Target, a bacterial Rieske domain-containing protein: MSAFVKAARVAELAPGTMKQVAIGPRRVLLANVGGQFFAVDDTCTHEDASLSRGVLRGEWVKCPLHGSRFNVRTGEVVEDPASETLATYPVRIEGDEVWIGTPS

Starting antibody Fv: VH: EVQLVQSGAEVKKPGESLKISCKGSGYDFTYDYIGWVRQMPGKGLEWMGIIFPYAGYTRYSPSFQGQVTISADKSITTAYLQWSSLKASDTAMYYCARTDFWSRARSFDLWGQGTLVTVSS VL: DIVMTQTPLSSPVTLGQPASISCRSSQSLVSRRGNTYLSWLQQRPGQPPRLLIYEASNRASGVPDRFSGSGAGTDFTLKISRVEAEDVGVYYCMQSLKYPITFGGGTKVEIK

A model of the two together, with the target as the first chain:
Amino acid sequence: MSAFVKAARVAELAPGTMKQVAIGPRRVLLANVGGQFFAVDDTCTHEDASLSRGVLRGEWVKCPLHGSRFNVRTGEVVEDPASETLATYPVRIEGDEVWIGTPS
Amino acid sequence: EVQLVQSGAEVKKPGESLKISCKGSGYDFTYDYIGWVRQMPGKGLEWMGIIFPYAGYTRYSPSFQGQVTISADKSITTAYLQWSSLKASDTAMYYCARTDFWSRARSFDLWGQGTLVTVSS
Amino acid sequence: DIVMTQTPLSSPVTLGQPASISCRSSQSLVSRRGNTYLSWLQQRPGQPPRLLIYEASNRASGVPDRFSGSGAGTDFTLKISRVEAEDVGVYYCMQSLKYPITFGGGTKVEIK
Repeated sequence: MSAFVKAARVAELAPGTMKQVAIGPRRVLLANVGGQFFAVDDTCTHEDASLSRGVLRGEWVKCPLHGSRFNVRTGEVVEDPASETLATYPVRIEGDEVWIGTPS
Repeated sequence: EVQLVQSGAEVKKPGESLKISCKGSGYDFTYDYIGWVRQMPGKGLEWMGIIFPYAGYTRYSPSFQGQVTISADKSITTAYLQWSSLKASDTAMYYCARTDFWSRARSFDLWGQGTLVTVSS
Repeated sequence: DIVMTQTPLSSPVTLGQPASISCRSSQSLVSRRGNTYLSWLQQRPGQPPRLLIYEASNRASGVPDRFSGSGAGTDFTLKISRVEAEDVGVYYCMQSLKYPITFGGGTKVEIK
């Protein structure tokens, strides 16, 4: 069961950039990859760190602590030391607004 | 030339503040971590913490959390280690060291020359 | 915290003879993908530390091939095949898998 919540305006997030957004108690990383928006958990699965404070390159985000790298589209680990996949969130664009669904 | 150059030796009294510097040159300072390492006289190495200058993101060793402040100024490619109130037990050599953000090893491939801090009455 | 234990504390060596330094970690330093987060540092008298070996076995730039690193999991070894006068100093292992980054207690290599 997913409920969509307005997370940002499209203009807030230029292509190739990311930001942390709050969806209730969740901290979510919202990324704009070449005009497409993706949303994943903002907390690195290795040691609690904010992924939005790292570096986004293409569809990959690199954690600022140990450099674990994740695919923002799929949440999959592409570079250790993290071993657990990030949760992903569906994203919907409505006009100039970005909406994020919470997973059930 | 790729290097880290630290500020000069300090002689201080207990209770005084201090800010020492580590200036990086010859590389892209923004994306390389700067770590701070303490070496007490005649002792081994202790990791104090690290900063990722791109985001100003810091992590401290629990032993040093709340005891020092690590910061960076990207515009002058300089990292800092700062005390608000020095203690005699802060007498040590302090090193800054760089590691590449893109390397997974976090191996500290470049070291500053060290800053000797002496705190005595 | 990951505890790093080095032995021996001191290693007096005749010039041209080998030296071997052991490092043991309280937890595995190997990731699920098989990458090892162990480095070796050299500190010559009066000098800052210098990176010798990263990822357990890779020599850093400019490090002579008489230095070699080996090991996996929790047990690691630094070897100097033929000790030279310039190799005098203290050697530290360092883990970077988890913060805080931690060091071994050091091994002093000296010429007897």

The target site is made largely of loops and strands. Gly54, Val55, Pro64 and Leu65 offer a nonpolar surface, accompanied by basic Arg53, Arg57 and Lys62. Loops also present His46, His66, Glu47, Asp48 and the stretch from Val77 to Ser83.

Binder residues are always marked heavy or light; unmarked residues belong to the target. Numbering runs sequentially along each chain. All structures and outcomes are computed rather than measured, with each effect resting on how a structure prediction model rates the interface. Each step is compared with the template, the best design so far.

## Step 1: heavy 55 and 104

What does heavy A55S + R104P do to the starting design?

Prediction: Predicted affinity rises, and both mutations enter the template. Heavy Ser55 keeps alanine's contacts with Arg53 and adds a hydrogen bond to its backbone. Heavy Arg104 only grazed Glu79 and Asp80, whereas proline rests against His66. Heavy Arg106 loses His66, and heavy Trp102 loses Val55. Neither mutation can be credited alone.

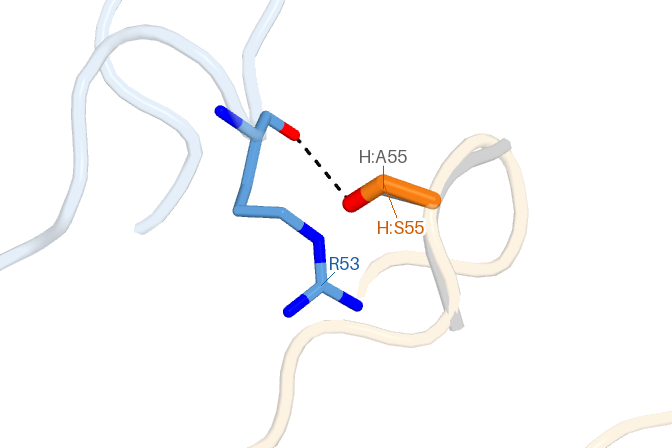
Heavy A55S beside Arg53, with the old side chain gray, the new one orange and target residues blue. Here and below, any dashes link polar atoms that lie close in one sampled model; the discussion ignores those that don't recur across predictions.

## Step 2: heavy 101, light 33 and 98

How does heavy F101D + light R33I + light K98N fare?

Prediction: It ranks far lower and is dropped. Heavy Asp101 forms salt bridges with Lys62 and Arg69 but lacks phenylalanine's contact with Val55. Light Ile33 loses arginine's hold on Val78 and the Val77 backbone, while light Asn98 gains a hydrogen bond to His46. The new polar contacts may not repay the lost packing.

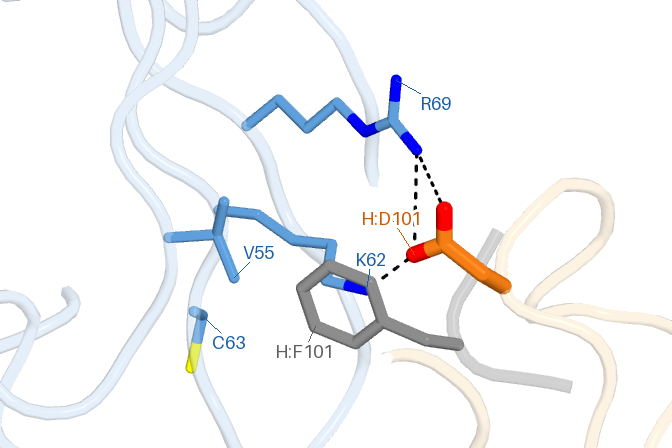
Heavy F101D with Val55, Lys62 and Arg69.

## Step 3: heavy 33

What follows from heavy Y33L?

Prediction: The mutation is predicted to improve binding and is kept. Tyrosine hydrogen-bonded to the Cys63 and Pro64 backbones; leucine merely brushes Pro64 and Leu65. However, heavy Phe101 now reaches Pro64, heavy Trp102 regains Val55, and the light Ser96 backbone bonds to His66. A smaller residue may let its neighbours settle closer.

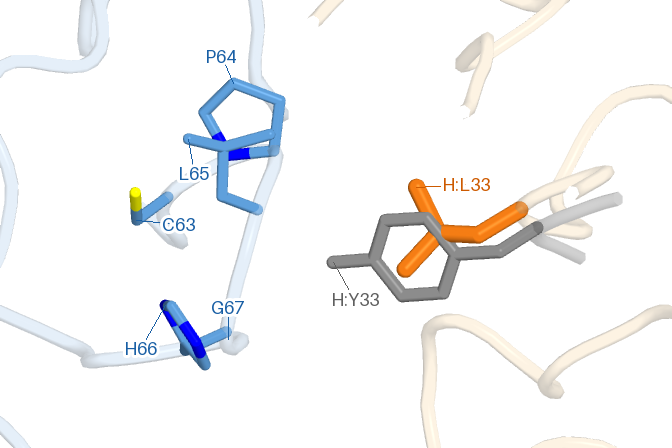
Heavy Y33L near Cys63, Pro64 and Leu65.

## Step 4: heavy 54 and 102

How does heavy Y54L + W102F compare with the template?

Prediction: The pair underperforms in silico, so the template stands. Heavy Tyr54 lay against Val55, which leucine scarcely reaches. Heavy Phe102 keeps tryptophan's contact with Lys62 but also leaves Val55. Uncovering this valine is a plausible cost, though either mutation could be responsible.

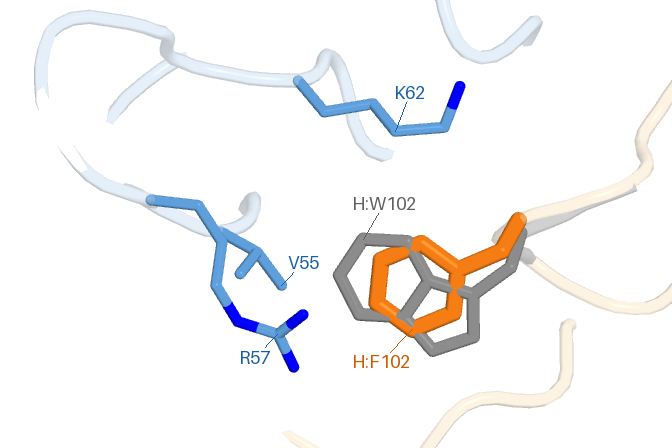
Heavy W102F with Val55, Arg57 and Lys62.

## Step 5: heavy 31 and 52, light 97

What is the effect of heavy Y31K + heavy F52L + light L97M?

Prediction: Predicted affinity falls, and none is retained. Both heavy-chain rings touched Val55; lysine finds no stable partner, and leucine holds only Gly54 and Pro64. Light Met97 keeps the backbone hydrogen bond to His46 but loses that to His66, along with leucine's packing. Reduced nonpolar contact may again be the cause.

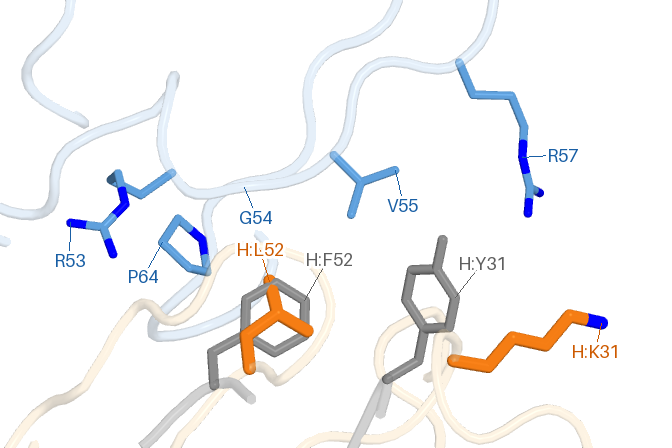
Heavy F52L + Y31K around Gly54, Val55 and Pro64.

## Step 6: heavy 101 and 102, light 96

Where does heavy F101L + heavy W102F + light S96T rank?

Prediction: It ranks higher and becomes the template. Heavy Leu101 gives up Val55 but adds Gly67 and a backbone hydrogen bond to Lys62. Heavy Phe102 this time covers Val55 and Arg57 as well as Lys62. Light Thr96 bonds to His66 through its backbone, as serine did. The two smaller heavy-chain residues may fit well together.

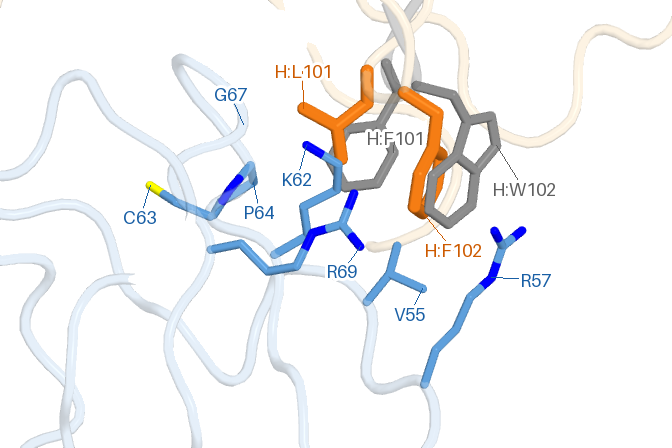
Heavy F101L + W102F among Val55, Arg57, Lys62, Pro64 and Gly67.

## Step 7: heavy 55, light 99

What happens with heavy S55Y + light Y99I?

Prediction: Predicted affinity falls sharply, and the pair is discarded. Heavy Tyr55 gains Gly54 but loses serine's hydrogen bond to the Arg53 backbone, and heavy Tyr54 leaves Val55. Light Ile99 lacks tyrosine's bond to the Leu65 backbone and its contact with His66. The cost could come from either chain.

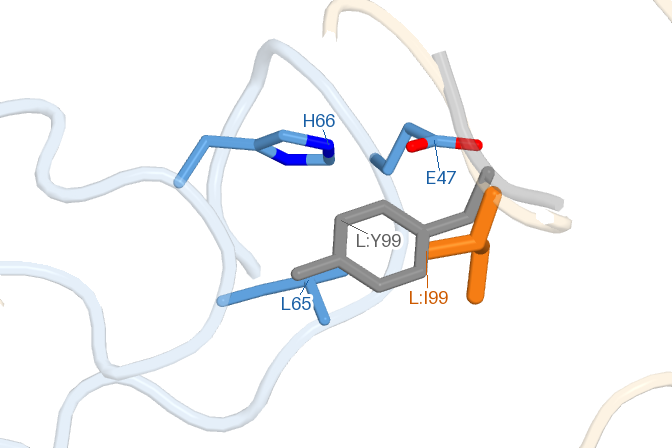
Light Y99I with Glu47, Leu65 and His66.

## Step 8: heavy 31

How does the design respond to heavy Y31R?

Prediction: The mutation is predicted to impair binding, so tyrosine stays. Its ring lay on Val55, whereas arginine loses that contact and sits near Arg57. Lost packing and repulsion between positive charges probably both contribute.

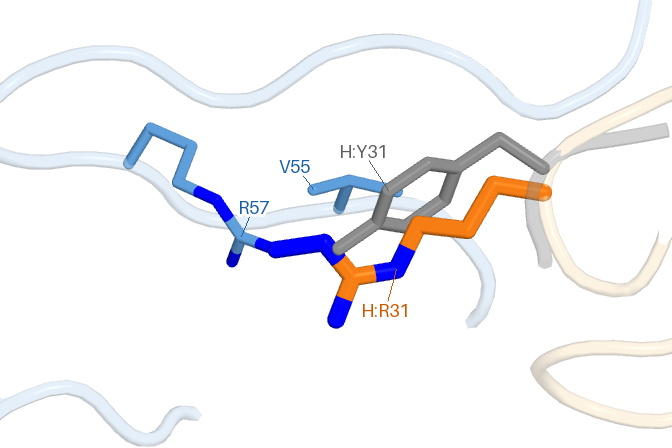
Heavy Y31R beside Val55 and Arg57.

## Step 9: light 31

What does light S31T do?

Prediction: Predicted affinity is essentially unchanged, and the template keeps serine. Threonine preserves the hydrogen bond to Asp80 and also touches Pro81. The shared hydroxyl appears sufficient, with little to gain from an extra methyl group.

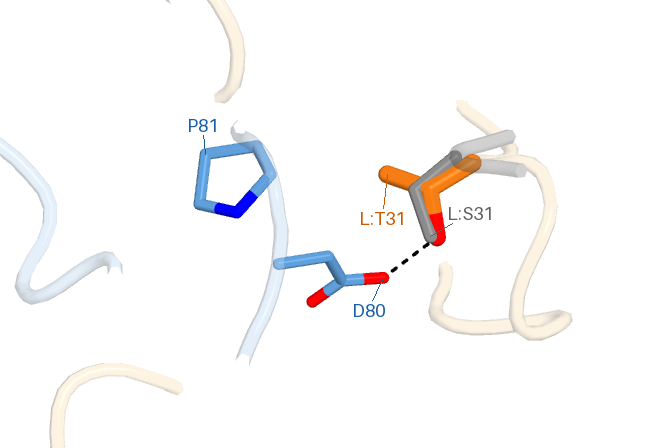
Light S31T beside Asp80 and Pro81.

## Step 10: heavy 57, light 37

How does heavy Y57N + light Y37F perform?

Prediction: It underperforms in silico and is set aside. Heavy Asn57 gains a hydrogen bond to Arg53 but loses tyrosine's reach to Ala49 and Leu65. Light Phe37 still meets Pro81 but has no hydroxyl for Asp80. Either loss could explain the result.

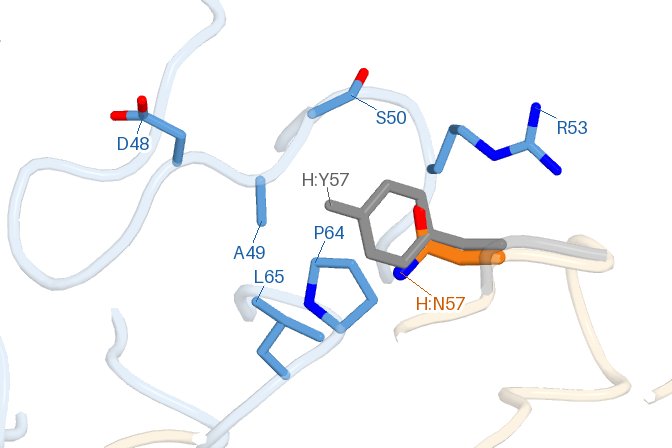
Heavy Y57N among Ala49, Arg53, Pro64 and Leu65.

## Step 11: heavy 52

What comes of adding a hydroxyl with heavy F52Y?

Prediction: The design ranks far lower, and phenylalanine remains. Both rings contact Gly54, Val55 and Pro64, although heavy Tyr54 now loses Val55. These contacts hardly explain so large a drop. Burying an unpaired hydroxyl against nonpolar surface is one possible cause.

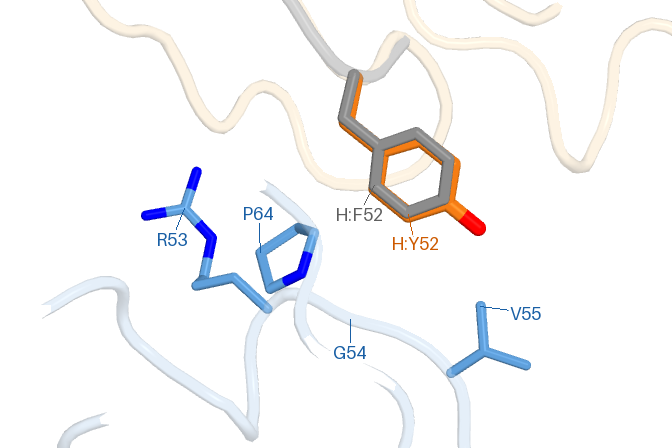
Heavy F52Y against Gly54, Val55 and Pro64.

## Step 12: heavy 55 and 59, light 97

What results from heavy S55N + heavy R59S + light L97I?

Prediction: The set is predicted to impair binding severely and is dropped. Heavy Asn55 reproduces serine's contacts with Arg53. Heavy Ser59 loses arginine's hydrogen bond to the Glu47 backbone and most of its contact with Leu65. Light Ile97 keeps the backbone bonds but no longer leans on His46. The latter two mutations look the likelier causes, though neither is isolated.

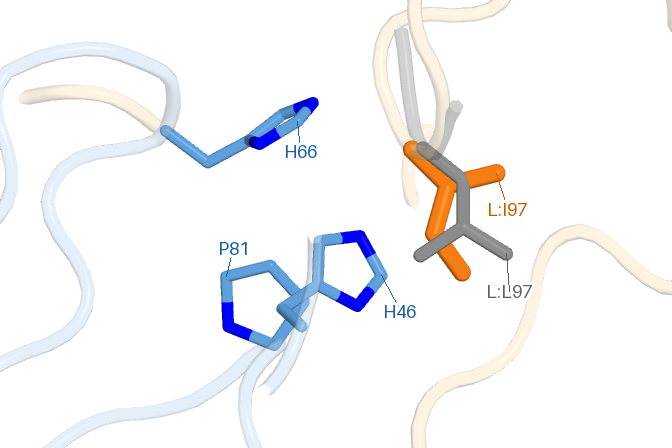
Light L97I with His46, His66 and Pro81.

## Step 13: heavy 106, light 31 and 32

Where does heavy R106L + light S31T + light R32S land?

Prediction: It ranks about level with the template, which stays. Heavy Leu106 meets His66 where arginine had no lasting contact, and light Thr31 adds Pro81. Meanwhile, light Ser32 nearly lets go of Ser83, and heavy Leu101 loses its bond to Lys62. Gains and losses may cancel, or each may matter little.

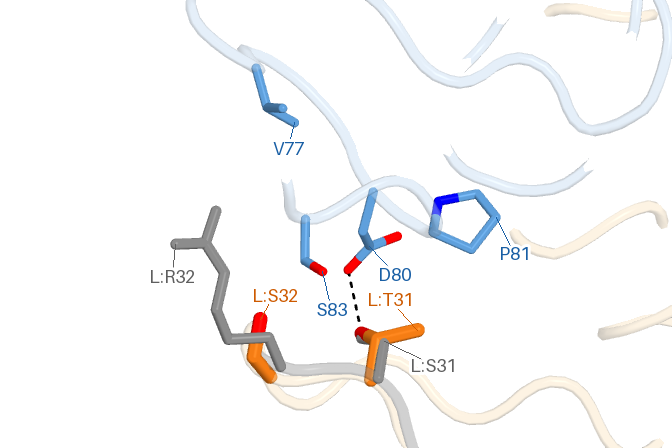
Light S31T + R32S near Asp80, Pro81 and Ser83.

## Step 14: heavy 101

How does heavy L101W fare?

Prediction: Predicted affinity falls steeply, so leucine is retained. Tryptophan reaches Val55 and hydrogen-bonds to the Cys63 and Pro64 backbones. Yet leucine's contact with Gly67 and backbone bond to Lys62 disappear, and heavy Phe102 loses Val55. The bulky ring may disturb how the loop sits.

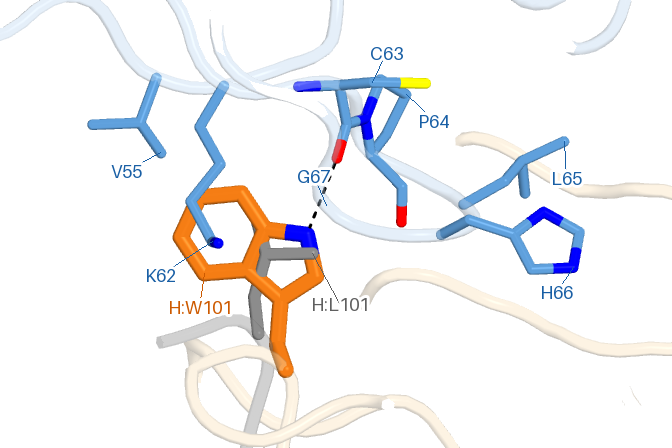
Heavy L101W among Val55, Lys62, Cys63, Pro64 and Gly67.

## Step 15: heavy 102

What happens when heavy F102W restores the starting residue?

Prediction: The reversal ranks lower and is not kept. Tryptophan holds Val55 and Lys62 but loses Arg57, suggesting that the smaller ring fits this template better. Step 4's decline may therefore reflect heavy Y54L or the different surroundings there.

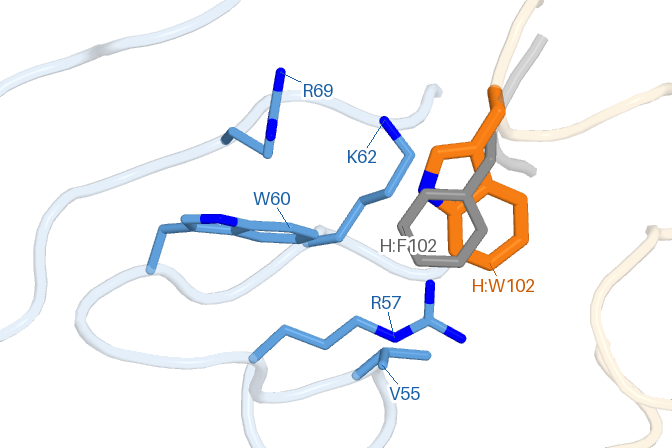
Heavy F102W with Val55, Arg57 and Lys62.

## Step 16: heavy 104

What is the effect of heavy P104L?

Prediction: It underperforms greatly in silico, and proline stays. Proline only skimmed His66 and Glu79; leucine lies against Glu79. Heavy Arg106 regains its bond to the His66 backbone but approaches the like-charged Lys62, as in the starting design. Proline may act by shaping the loop more than by direct contact.

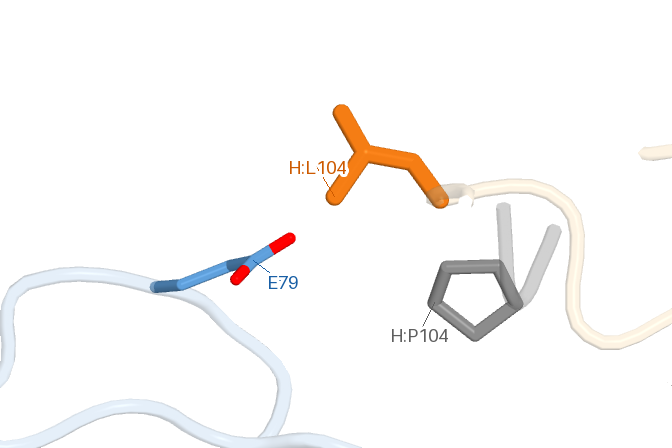
Heavy P104L near Glu79, with the old binder laid onto the new pose.

## Step 17: light 99

How does light Y99T compare with the template?

Prediction: It outperforms the template in silico and is adopted. Threonine gives up tyrosine's contact with His66 and bond to the Leu65 backbone, but still touches Leu65 and adds a side-chain hydrogen bond to Glu47. Heavy Arg59 trades the Glu47 backbone for a salt bridge with Asp48. The short hydroxyl-bearing side chain may suit this acidic edge, offering a bond that isoleucine in step 7 could not.

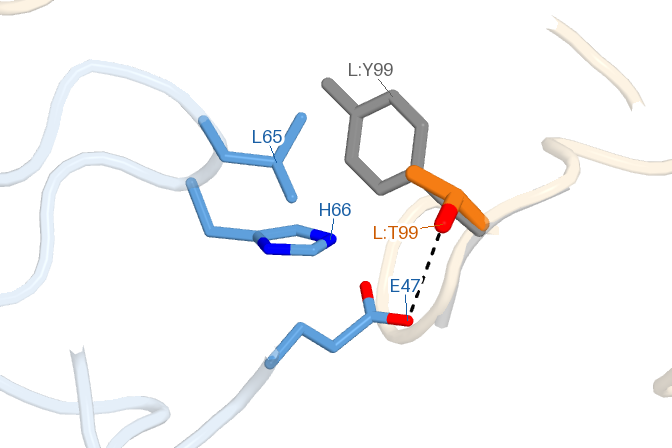
Light Y99T with Glu47, Leu65 and His66.

## What the target wants

The best design carries heavy Y33L + A55S + F101L + W102F + R104P and light S96T + Y99T, and it ranks far higher than the start in silico.

Its sequence: VH: EVQLVQSGAEVKKPGESLKISCKGSGYDFTYDLIGWVRQMPGKGLEWMGIIFPYSGYTRYSPSFQGQVTISADKSITTAYLQWSSLKASDTAMYYCARTDLFSPARSFDLWGQGTLVTVSS VL: DIVMTQTPLSSPVTLGQPASISCRSSQSLVSRRGNTYLSWLQQRPGQPPRLLIYEASNRASGVPDRFSGSGAGTDFTLKISRVEAEDVGVYYCMQTLKTPITFGGGTKVEIK

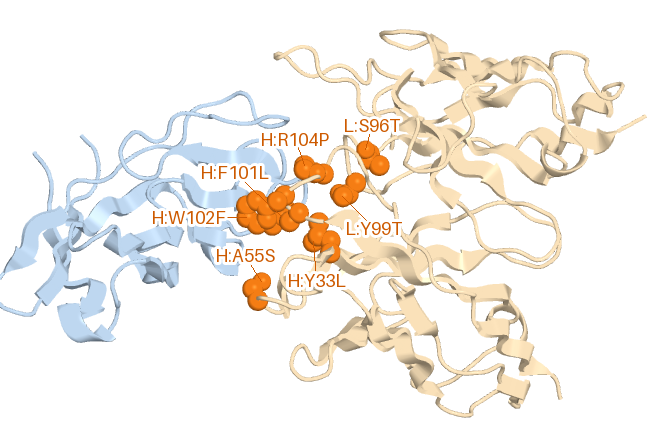
The final complex, with the target pale blue, the binder pale orange and side chains that differ from the start as orange spheres.

The predictions favor closely fitted nonpolar cover over Val55, Pro64 and Leu65. Heavy Tyr31, Phe52 and Phe102 each beat a single replacement, while support for heavy Tyr54 and Tyr57 comes only from combined mutations. Bigger is not reliably better: leucine is preferred to tyrosine at heavy 33 and to tryptophan at heavy 101. Proline is favored at heavy 104, perhaps for loop shape.

Around this core, the favored designs place small hydroxyl residues at heavy 55 for the Arg53 backbone and at light 99 for Glu47. They retain heavy Arg59 by Asp48, light Leu97 by His46 and His66, and hydrogen bonds from light Ser31, Asn35 and Tyr37 to Asp80, though the individual worth of these contacts is untested. Light 31 also accepts threonine.

The predictions argue against a hydroxyl on the heavy 52 ring, positive charge at heavy 31 near Arg57, tryptophan at heavy 101 or 102, and leucine at heavy 104. Judge any new hydrogen bond or salt bridge together with the packing it displaces, especially on Val55.